# Antibody variants against the bacterial FAD assembly factor SdhE

Target, SdhE: MNNLIKKLQYRSNHRGTKEMDLLIGGFATENLKKMTLEELKEFEILLNFTDKELSSWLVDNKKNNDLENFSISNKIKEFKLKF

Starting Fv, numbered sequentially along each chain: VH: EVQLVESGGGLVQPGGSLRLSCAASGFTSNEYYDNWVRQAPGKGLEWVGEIGEQNGNVTTHYAESVKGRFTISRDDSKNSLYLQMNSLKTEDTAVYYCARIEIIENEDGSYLIRMGPWGQGTTVTVSS VL: DIVMTQTPLSLSVTPGQPASISCKSSQSVQYDPDDIYLNWVLQKPGQSPQRLIYENSNRASGVPDRFSGSGSGTDFTLKISRVEAEDVGVYYCMQIFYAPTFGQGTKLEIK

Here is the predicted structure of the unmutated complex.
């Protein structure tokens, strides 16, 4: 579990824009150690979405049915509101 | 261990274009982020941009000084990294290096993340 | 961006004596105590940069044990216990916690 966290933190900090680095990376820093293995696997899949897709969902508040279906999706949206 | 070799540098006029290549050979980890770093004459190292791949999805990130003018691409079938430079300015004059950050899974399942070997550099001169 | 600040920018050392280079980051470059994204790079005269220290304290292959890295949080140090003539060059600290940034470099010369 801790091994996957190191990789996911790196991926989260190395997106395509400074805004997405800070948003996704910041969420990872605050939450990765609190996640179950199932949640970590979901987060890994979420990280495979492009910055355009994630930004559209999180910054522009556009609906994305695939991104809404993860158990961690509300946690990320709540983090963005406090960010 | 992987070896990286840059090529494609040369003399170009302001406003021109140039494409740099970085050929990789040898063994590397299955996951890595490739970087372009430059060094202007008499100056320190400056990051230019990075390219990574997460499950087939390519991510690219650029320094503000080159954003919109430079494009990084990678051709895994040729083990090659490219830097397309457009709208070149005199301040883009530098030696350009490619460098690889490797994500290495150890036998015990732990991960190591490090800047790997650097290339030897290729010189770009932007001058009238 | 994370700003990396090195001191001193120039260092002149008698062979056999120790040297110490400080690197300070504008924000933390570690996730936790064990995951430190701080590297040291050496550029010898006329050469490309080469790996020296990764993850703060691990020597790259072929790097002599007279080189050591230490520190945490935002304060890091590279030490050379006994400087040799082959150690001349410019030393850069570099973070990879986010998009890489480099310190200004420290030029090491032999007195």
């Amino acid at each position: 579990m801790n091994n996957l966290i190191k990789k996911l933190q790196y991926r989260s900090n190395h997106r395509g824009t400074k805004e997405m680095d800070l948003l996704i990376g910041g969420f990872a820093t605050e939450n990765l150690k609190k996640m179950t293995l199932e949640e970590l696997k979901e987060f890994e899949i979420l990280l495979n979405f492009t910055d355009k897709e994630l930004s559209s969902w999180l910054v522009d508040n556009k609906k994305n049915n695939d991104l809404e279906n993860f158990s961690i999706s509300n946690k990320i949206k709540e983090f963005k509101l406090k960010f | 261990e992987v070896q990286l070799v840059e090529s494609g540098g040369g003399l170009v006029q302001p406003g021109g274009s140039l494409r740099l290549s970085c050929a990789a050979s040898g063994f590397t980890s299955n996951e890595y982020y490739d970087n372009w770093v430059r060094q202007a004459p008499g100056k320190g190292l400056e990051w230019v941009g990075e390219i990574g791949e997460q499950n087939g999805n390519v991510t690219t990130h650029y320094a503000e000084s080159v954003k919109g003018r430079f494009t990084i691409s990678r051709d895994d079938s040729k083990n090659s990294l490219y830097l397309q430079m457009n709208s070149l300015k005199t301040e883009d004059t530098a030696v350009y290096y490619c460098a690889r950050i490797e994500i290495i899974e150890n036998e015990d399942g732990s991960y190591l993340i490090r800047m790997g070997p650097w290339g030897q550099g290729t010189t770009v001169t932007v001058s009238s | 961006d994370i700003v990396m600040t090195q001191t001193p920018l120039s260092l002149s050392v008698t062979p056999g004596q120790p040297a110490s280079i400080s690197c300070k980051s504008s924000q933390s470059v570690q996730y936790d105590p064990d995951d430190i994204y701080l590297n040291w790079v050496l550029q010898k005269p006329g050469q490309s940069p080469q790996r020296l220290i990764y993850e703060n304290s691990n020597r790259a292959s072929g790097v002599p044990d007279r080189f050591s890295g230490s520190g945490s949080g935002t304060d890091f140090t590279l030490k050379i216990s006994r400087v040799e003539a082959e150690d001349v060059g410019v030393y850069y600290c570099m973070q990879i916690f986010y998009a890489p940034t480099f310190g200004q470099g420290t030029k090491l010369e032999i007195k």

Every structure and ranking here comes from a computed prediction, not a lab measurement.

## Variant 1

Mutating I to Q at position 113 of VH ranks lower than the starting design, which remains the baseline. In CDR-H3, I113 rests against target K6 and Y10. Glutamine keeps only Y10, and VH I103 also loses target K7. A polar amide probably suits this patch less well than a branched hydrocarbon does.

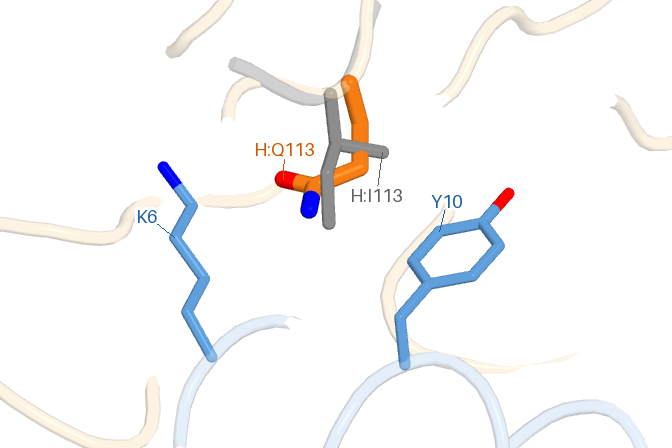
VH I to Q at position 113, with the old side chain gray, the new one orange, and target K6 and Y10 blue. The close-ups each come from a single predicted structure, whose polar contacts are dashed; only those that persist from model to model count as bonds in the text.

## Variant 2

With Y to F at position 31 of VL, the ranking is about the same, so the baseline stays. This CDR-L1 ring still covers target I5, Q9, T29 and K33 and adds L32, while VH I103 loses target K7. The hydroxyl looks dispensable.

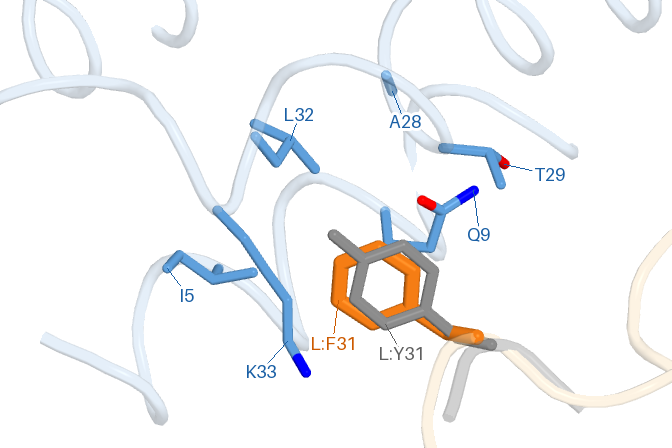
VL Y to F at position 31, near target I5, Q9, T29 and K33.

## Variant 3

I to V at position 101 of VH ranks higher and becomes the baseline. Either CDR-H3 side chain meets target Y10, but VH framework residue H61 now hydrogen bonds to the target R15 backbone. Trimming one carbon may let the surfaces settle together while preserving hydrophobic contact.

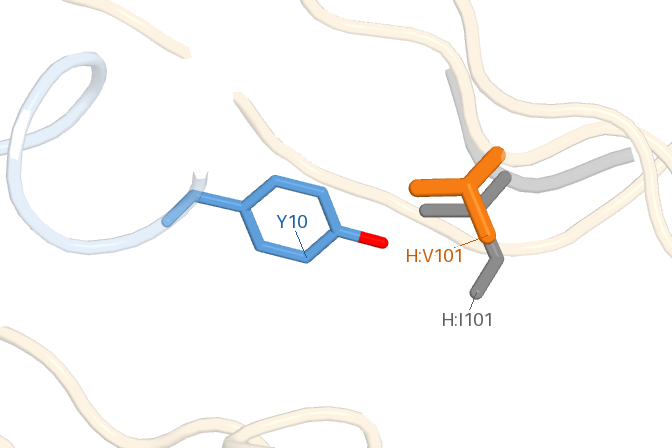
VH I to V at position 101, beside target Y10.

## Variant 4

Combining V to I at position 101 of VH with Y to R at position 98 of VL ranks far lower, and neither is kept. In CDR-L3, Y98 lies against target N13, D21 and L22. Arginine retains N13 but trades the other packing for hydrogen bonds with target H14 and D21. VH I101 still meets target Y10, yet reverses a favorable mutation, so both changes may contribute.

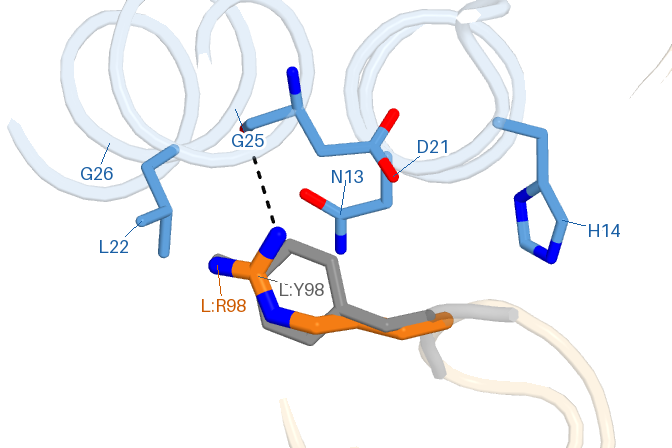
VL Y to R at position 98, near target N13, H14, D21 and L22.

## Variant 5

This variant pairs S to H at position 110 of VH with I to L at position 96 of VL, and ranks far lower. Histidine hydrogen bonds to target N3, which serine only grazes, and leucine keeps the backbone bond to target H14. However, VL Y37 loses target Y10, and VH H61 loses target R15 and T17. The pair may shift the fit, and is dropped.

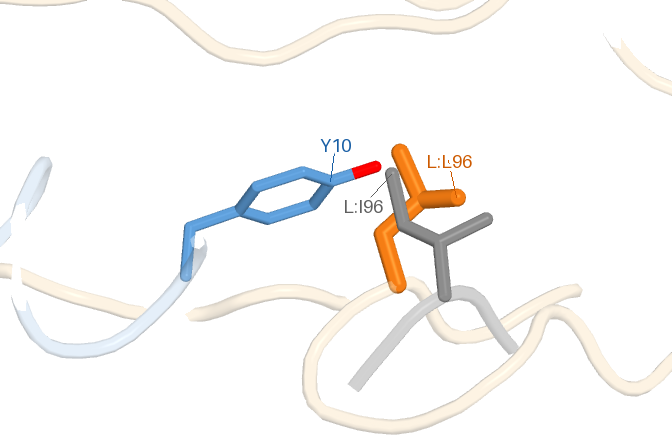
VL I to L at position 96, beside target Y10.

## Variant 6

Together, L to T at position 112 of VH and F to Y at position 97 of VL rank higher, and both enter the baseline. VH 112 still only skims target K6, and VL 97 keeps its backbone hydrogen bond to target N13. VL Y37 gains a bond to the target K6 backbone, but the contacts do not reveal which mutation helps.

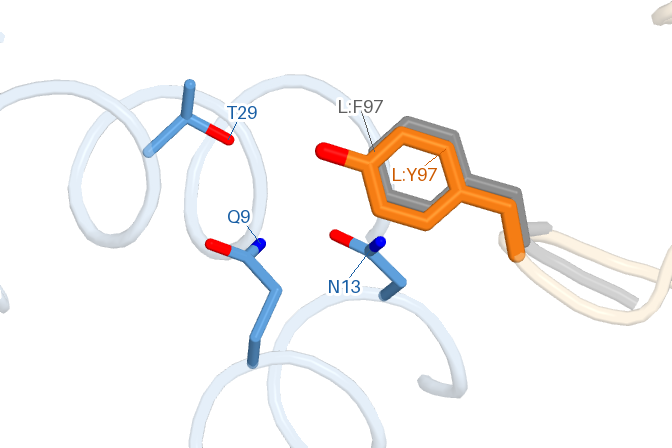
VL F to Y at position 97, near target Q9, N13 and T29.

## Variant 7

Two VH mutations, G to I at position 109 and I to D at position 113, rank far lower and are discarded. The backbone bond from G109 to target N3 disappears, perhaps because the loop needs glycine's flexibility. Aspartate gives up the packing against target K6 and Y10 without forming a salt bridge to the lysine. Either loss could matter.

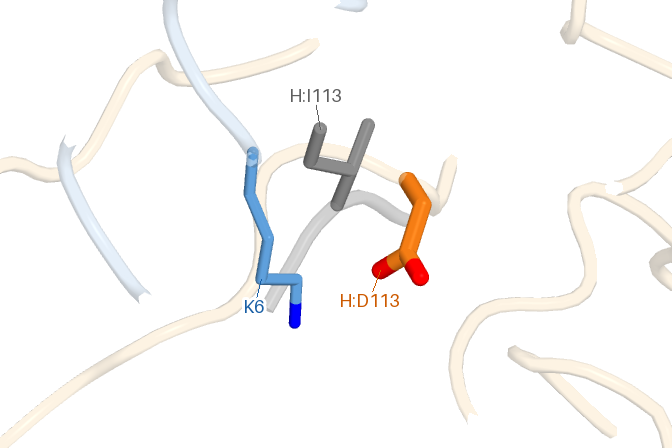
VH I to D at position 113 near target K6, with the old binder overlaid on the new pose.

## Variant 8

On the current baseline, I to Q at position 113 of VH ranks far lower. Isoleucine, which stays, sits against target K6 and Y10. The variant's placement is too uncertain for its contacts to be read, though the result again suggests a preference for a hydrophobic side chain.

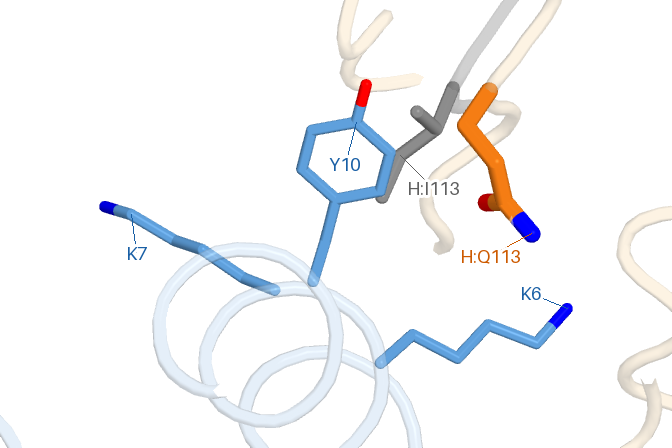
VH I to Q at position 113, with target K6, K7 and Y10.

## Variant 9

Y to F at position 31 of VL ranks roughly level with the baseline and is not adopted. Phenylalanine loses a hydrogen bond to the target K33 backbone but preserves packing with target I5, Q9, T29 and K33. The ring appears to do most of the work.

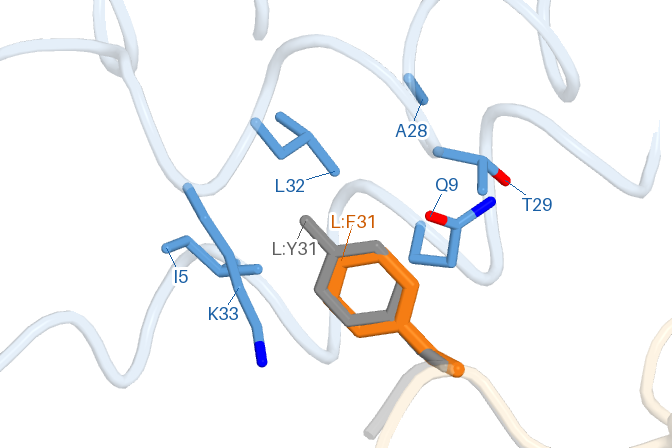
VL Y to F at position 31, among target I5, Q9, T29 and K33.

## Variant 10

Changing I to V at position 103 and D to K at position 108, both in VH, ranks lower, so the baseline holds. The shorter valine reaches target K7 but no longer Y10. VH 108 remains peripheral, near target N3, although a positive charge may be unwelcome beside this lysine-rich helix. The two effects cannot be separated.

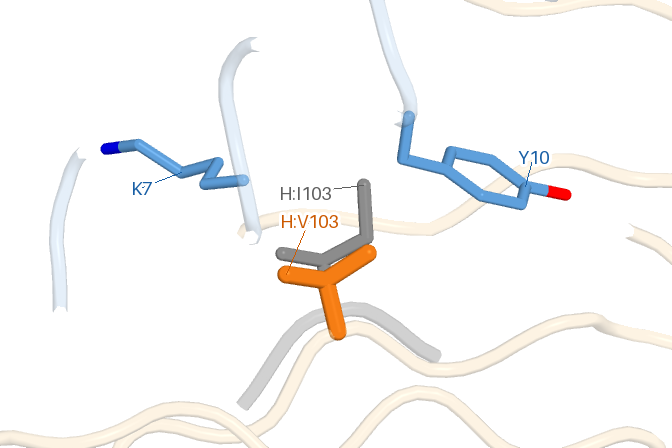
VH I to V at position 103, beside target K7 and Y10.

## Variant 11

With Y to F at position 37 of VL, the design ranks higher and becomes the baseline. The CDR-L1 ring stays against target Y10 but gives up its hydrogen bond to the target K6 backbone. VL Y31 now bonds to that backbone and packs against K6, leaving target T29. Removing the hydroxyl may allow this rearrangement.

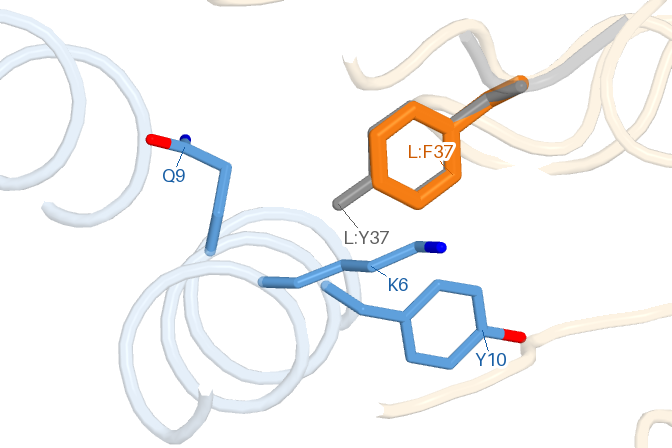
VL Y to F at position 37, near target K6, Q9 and Y10.

## Variant 12

A to Y at position 99 of VL ranks far lower, so alanine stays. Neither CDR-L3 residue makes much contact with target H14. Elsewhere, VH Q54 gains contacts with target R11 and R15, while VH H61 loses target G16 and VL Y31 loses target K6. The added bulk plausibly displaces neighboring loops.

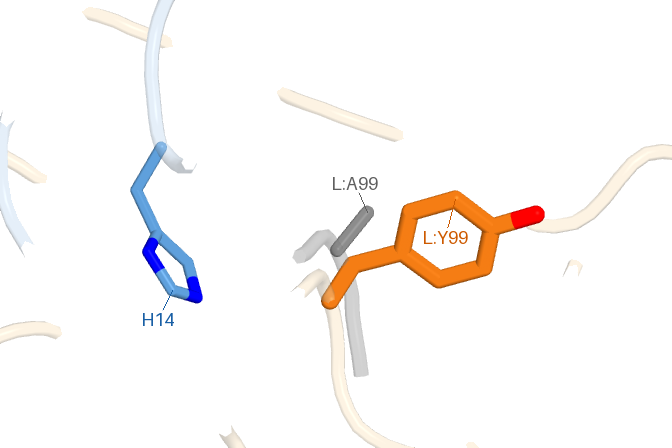
VL A to Y at position 99, beside target H14.

## Variant 13

In VH, E to Q at position 31 plus I to D at position 103 ranks far lower, and neither carries forward. In CDR-H1, E31 forms salt bridges with target K7 and R11, whereas neutral glutamine only packs and hydrogen bonds with R11. Aspartate makes its own bridge to R11 but abandons isoleucine's packing against target K7 and Y10. Relocating the charge apparently cannot cover the combined losses.

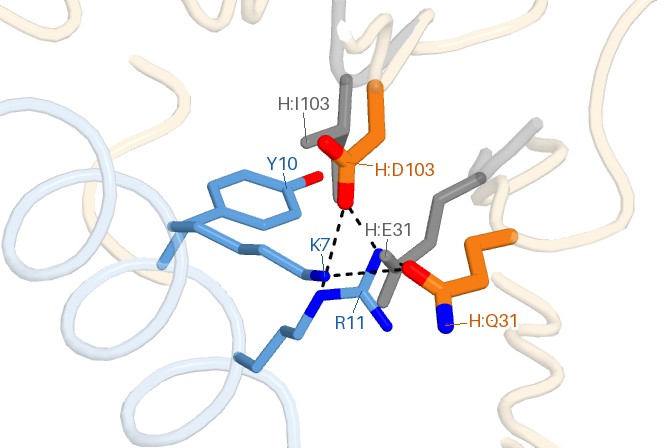
VH E to Q at position 31 and I to D at position 103, with target K7, Y10 and R11.

## Variant 14

Pairing F to Y at position 37 with Y to P at position 97, both in VL, ranks far lower and leaves the baseline unchanged. The ring at 37 switches from target Y10 to K6. Proline keeps the backbone bond to target N13 but loses the one to H14, possibly by constraining CDR-L3. Reversing variant 11 probably costs something too.

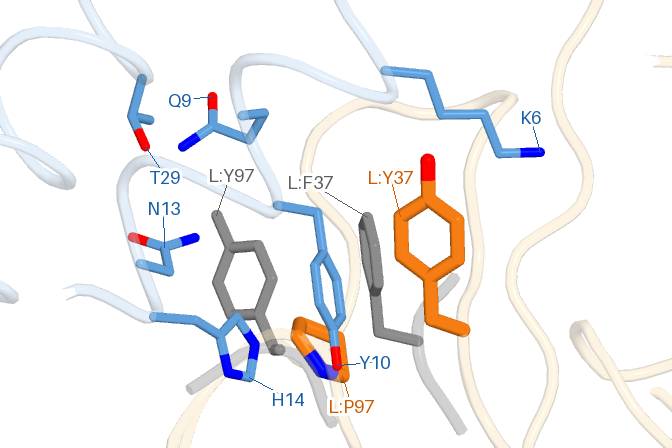
VL F to Y at position 37 and Y to P at position 97, with target K6, Y10, N13 and H14.

## Variant 15

After D to T at position 108 of VH, the ranking hardly moves, and aspartate is retained. Both residues merely brush target N3, suggesting that this CDR-H3 position does not need a negative charge.

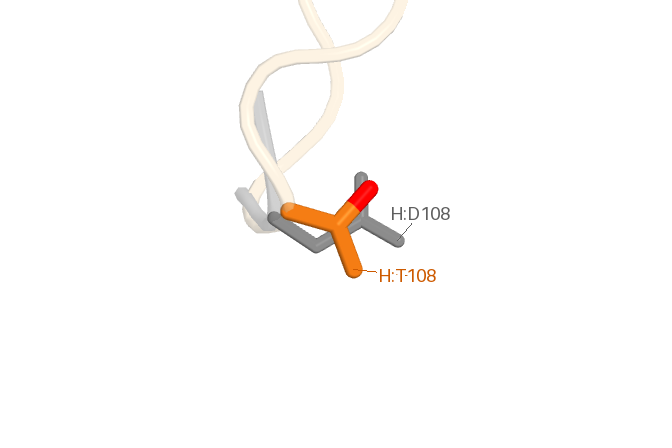
VH D to T at position 108, with no target residue close enough to draw.

## Variant 16

In VL, Y to F at position 31 with Y to Q at position 97 ranks far lower and is set aside. F31 loses target K6 and picks up T29, while Q97 keeps the backbone bond to target N13 but not H14. Phenylalanine's earlier neutrality casts suspicion on glutamine, but those baselines lack the bond from VL Y31 to target K6, so both mutations may matter here.

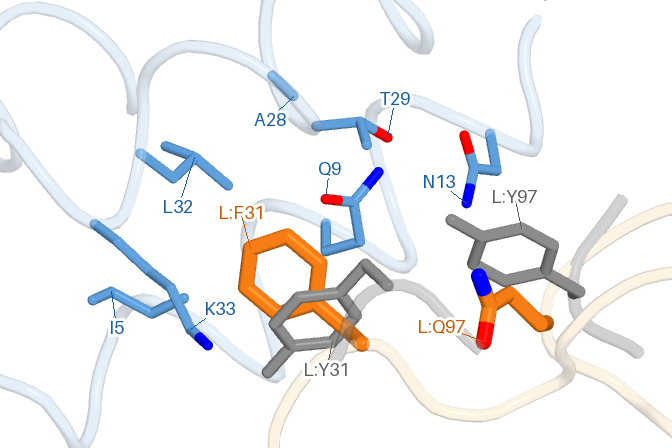
VL Y to F at position 31 and Y to Q at position 97, near target I5, Q9, N13, T29 and K33.

## Variant 17

Mutating Y to R at position 111 of VH ranks lower, so tyrosine remains. Arginine preserves the packing against target N3 and K7 and the backbone bond to target K6, even adding a bond to the N3 backbone. It also puts a positive charge beside K7, and that repulsion likely outweighs the gain.

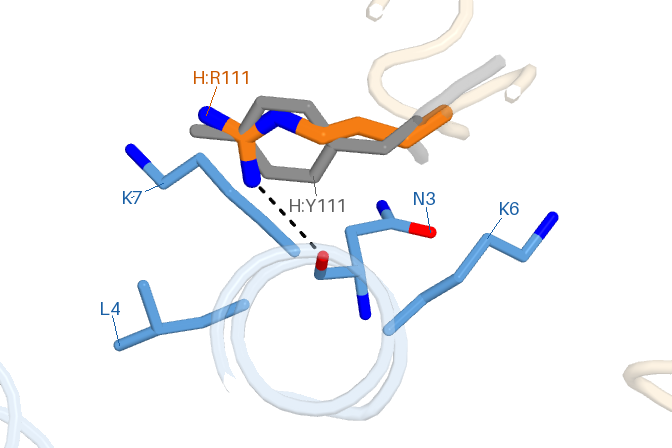
VH Y to R at position 111, near target N3, L4, K6 and K7.

## Variant 18

T to L at position 59 of VH, combined with D to S at position 32 of VL, ranks lower and is not kept. In CDR-H2, leucine meets target R15 as threonine does. Serine loses aspartate's salt bridge and packing with target K33, a plausible cause, though neither mutation is tested alone.

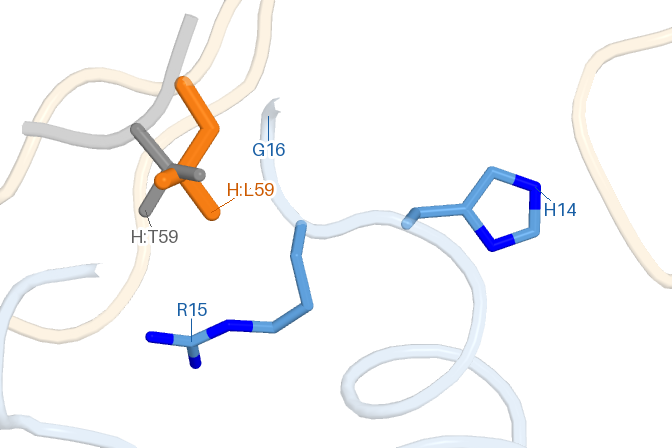
VH T to L at position 59, beside target H14, R15 and G16.

## The best design and what SdhE wants

Variant 11 is the best overall, ranking far higher than the start with a confidently predicted interface. Its VH carries I to V at position 101 and L to T at position 112, and its VL carries Y to F at position 37 and F to Y at position 97.

Final Fv: VH: EVQLVESGGGLVQPGGSLRLSCAASGFTSNEYYDNWVRQAPGKGLEWVGEIGEQNGNVTTHYAESVKGRFTISRDDSKNSLYLQMNSLKTEDTAVYYCARVEIIENEDGSYTIRMGPWGQGTTVTVSS VL: DIVMTQTPLSLSVTPGQPASISCKSSQSVQYDPDDIFLNWVLQKPGQSPQRLIYENSNRASGVPDRFSGSGSGTDFTLKISRVEAEDVGVYYCMQIYYAPTFGQGTKLEIK

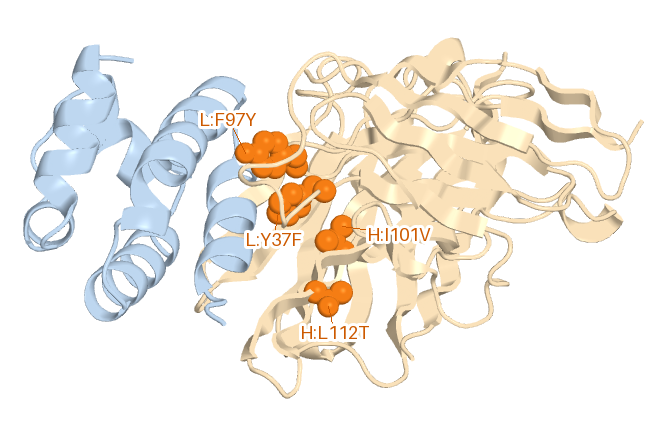
The final complex, with SdhE pale blue, the Fv pale orange and the side chains that differ from the start as orange spheres.

The predictions favor hydrophobic side chains around target Y10: a compact valine at VH 101, isoleucines at VH 103 and 113, and phenylalanine at VL 37. They also favor keeping aromatic rings at VH 111 and VL 31, 97 and 98, along with the CDR-L3 backbone bonds to target N13 and H14. Acidic residues complement the target's positive charges, with VH E31 facing K7 and R11, VL D32 facing K33, and the untested VL D35 and E55 facing K6.

They disfavor polar replacements at VH 113, positive charge at VH 111 and bulk at VL 99. Paired mutations suggest, less certainly, preserving VH G109 and avoiding shorter side chains at VH 103, proline or glutamine at VL 97, and arginine at VL 98.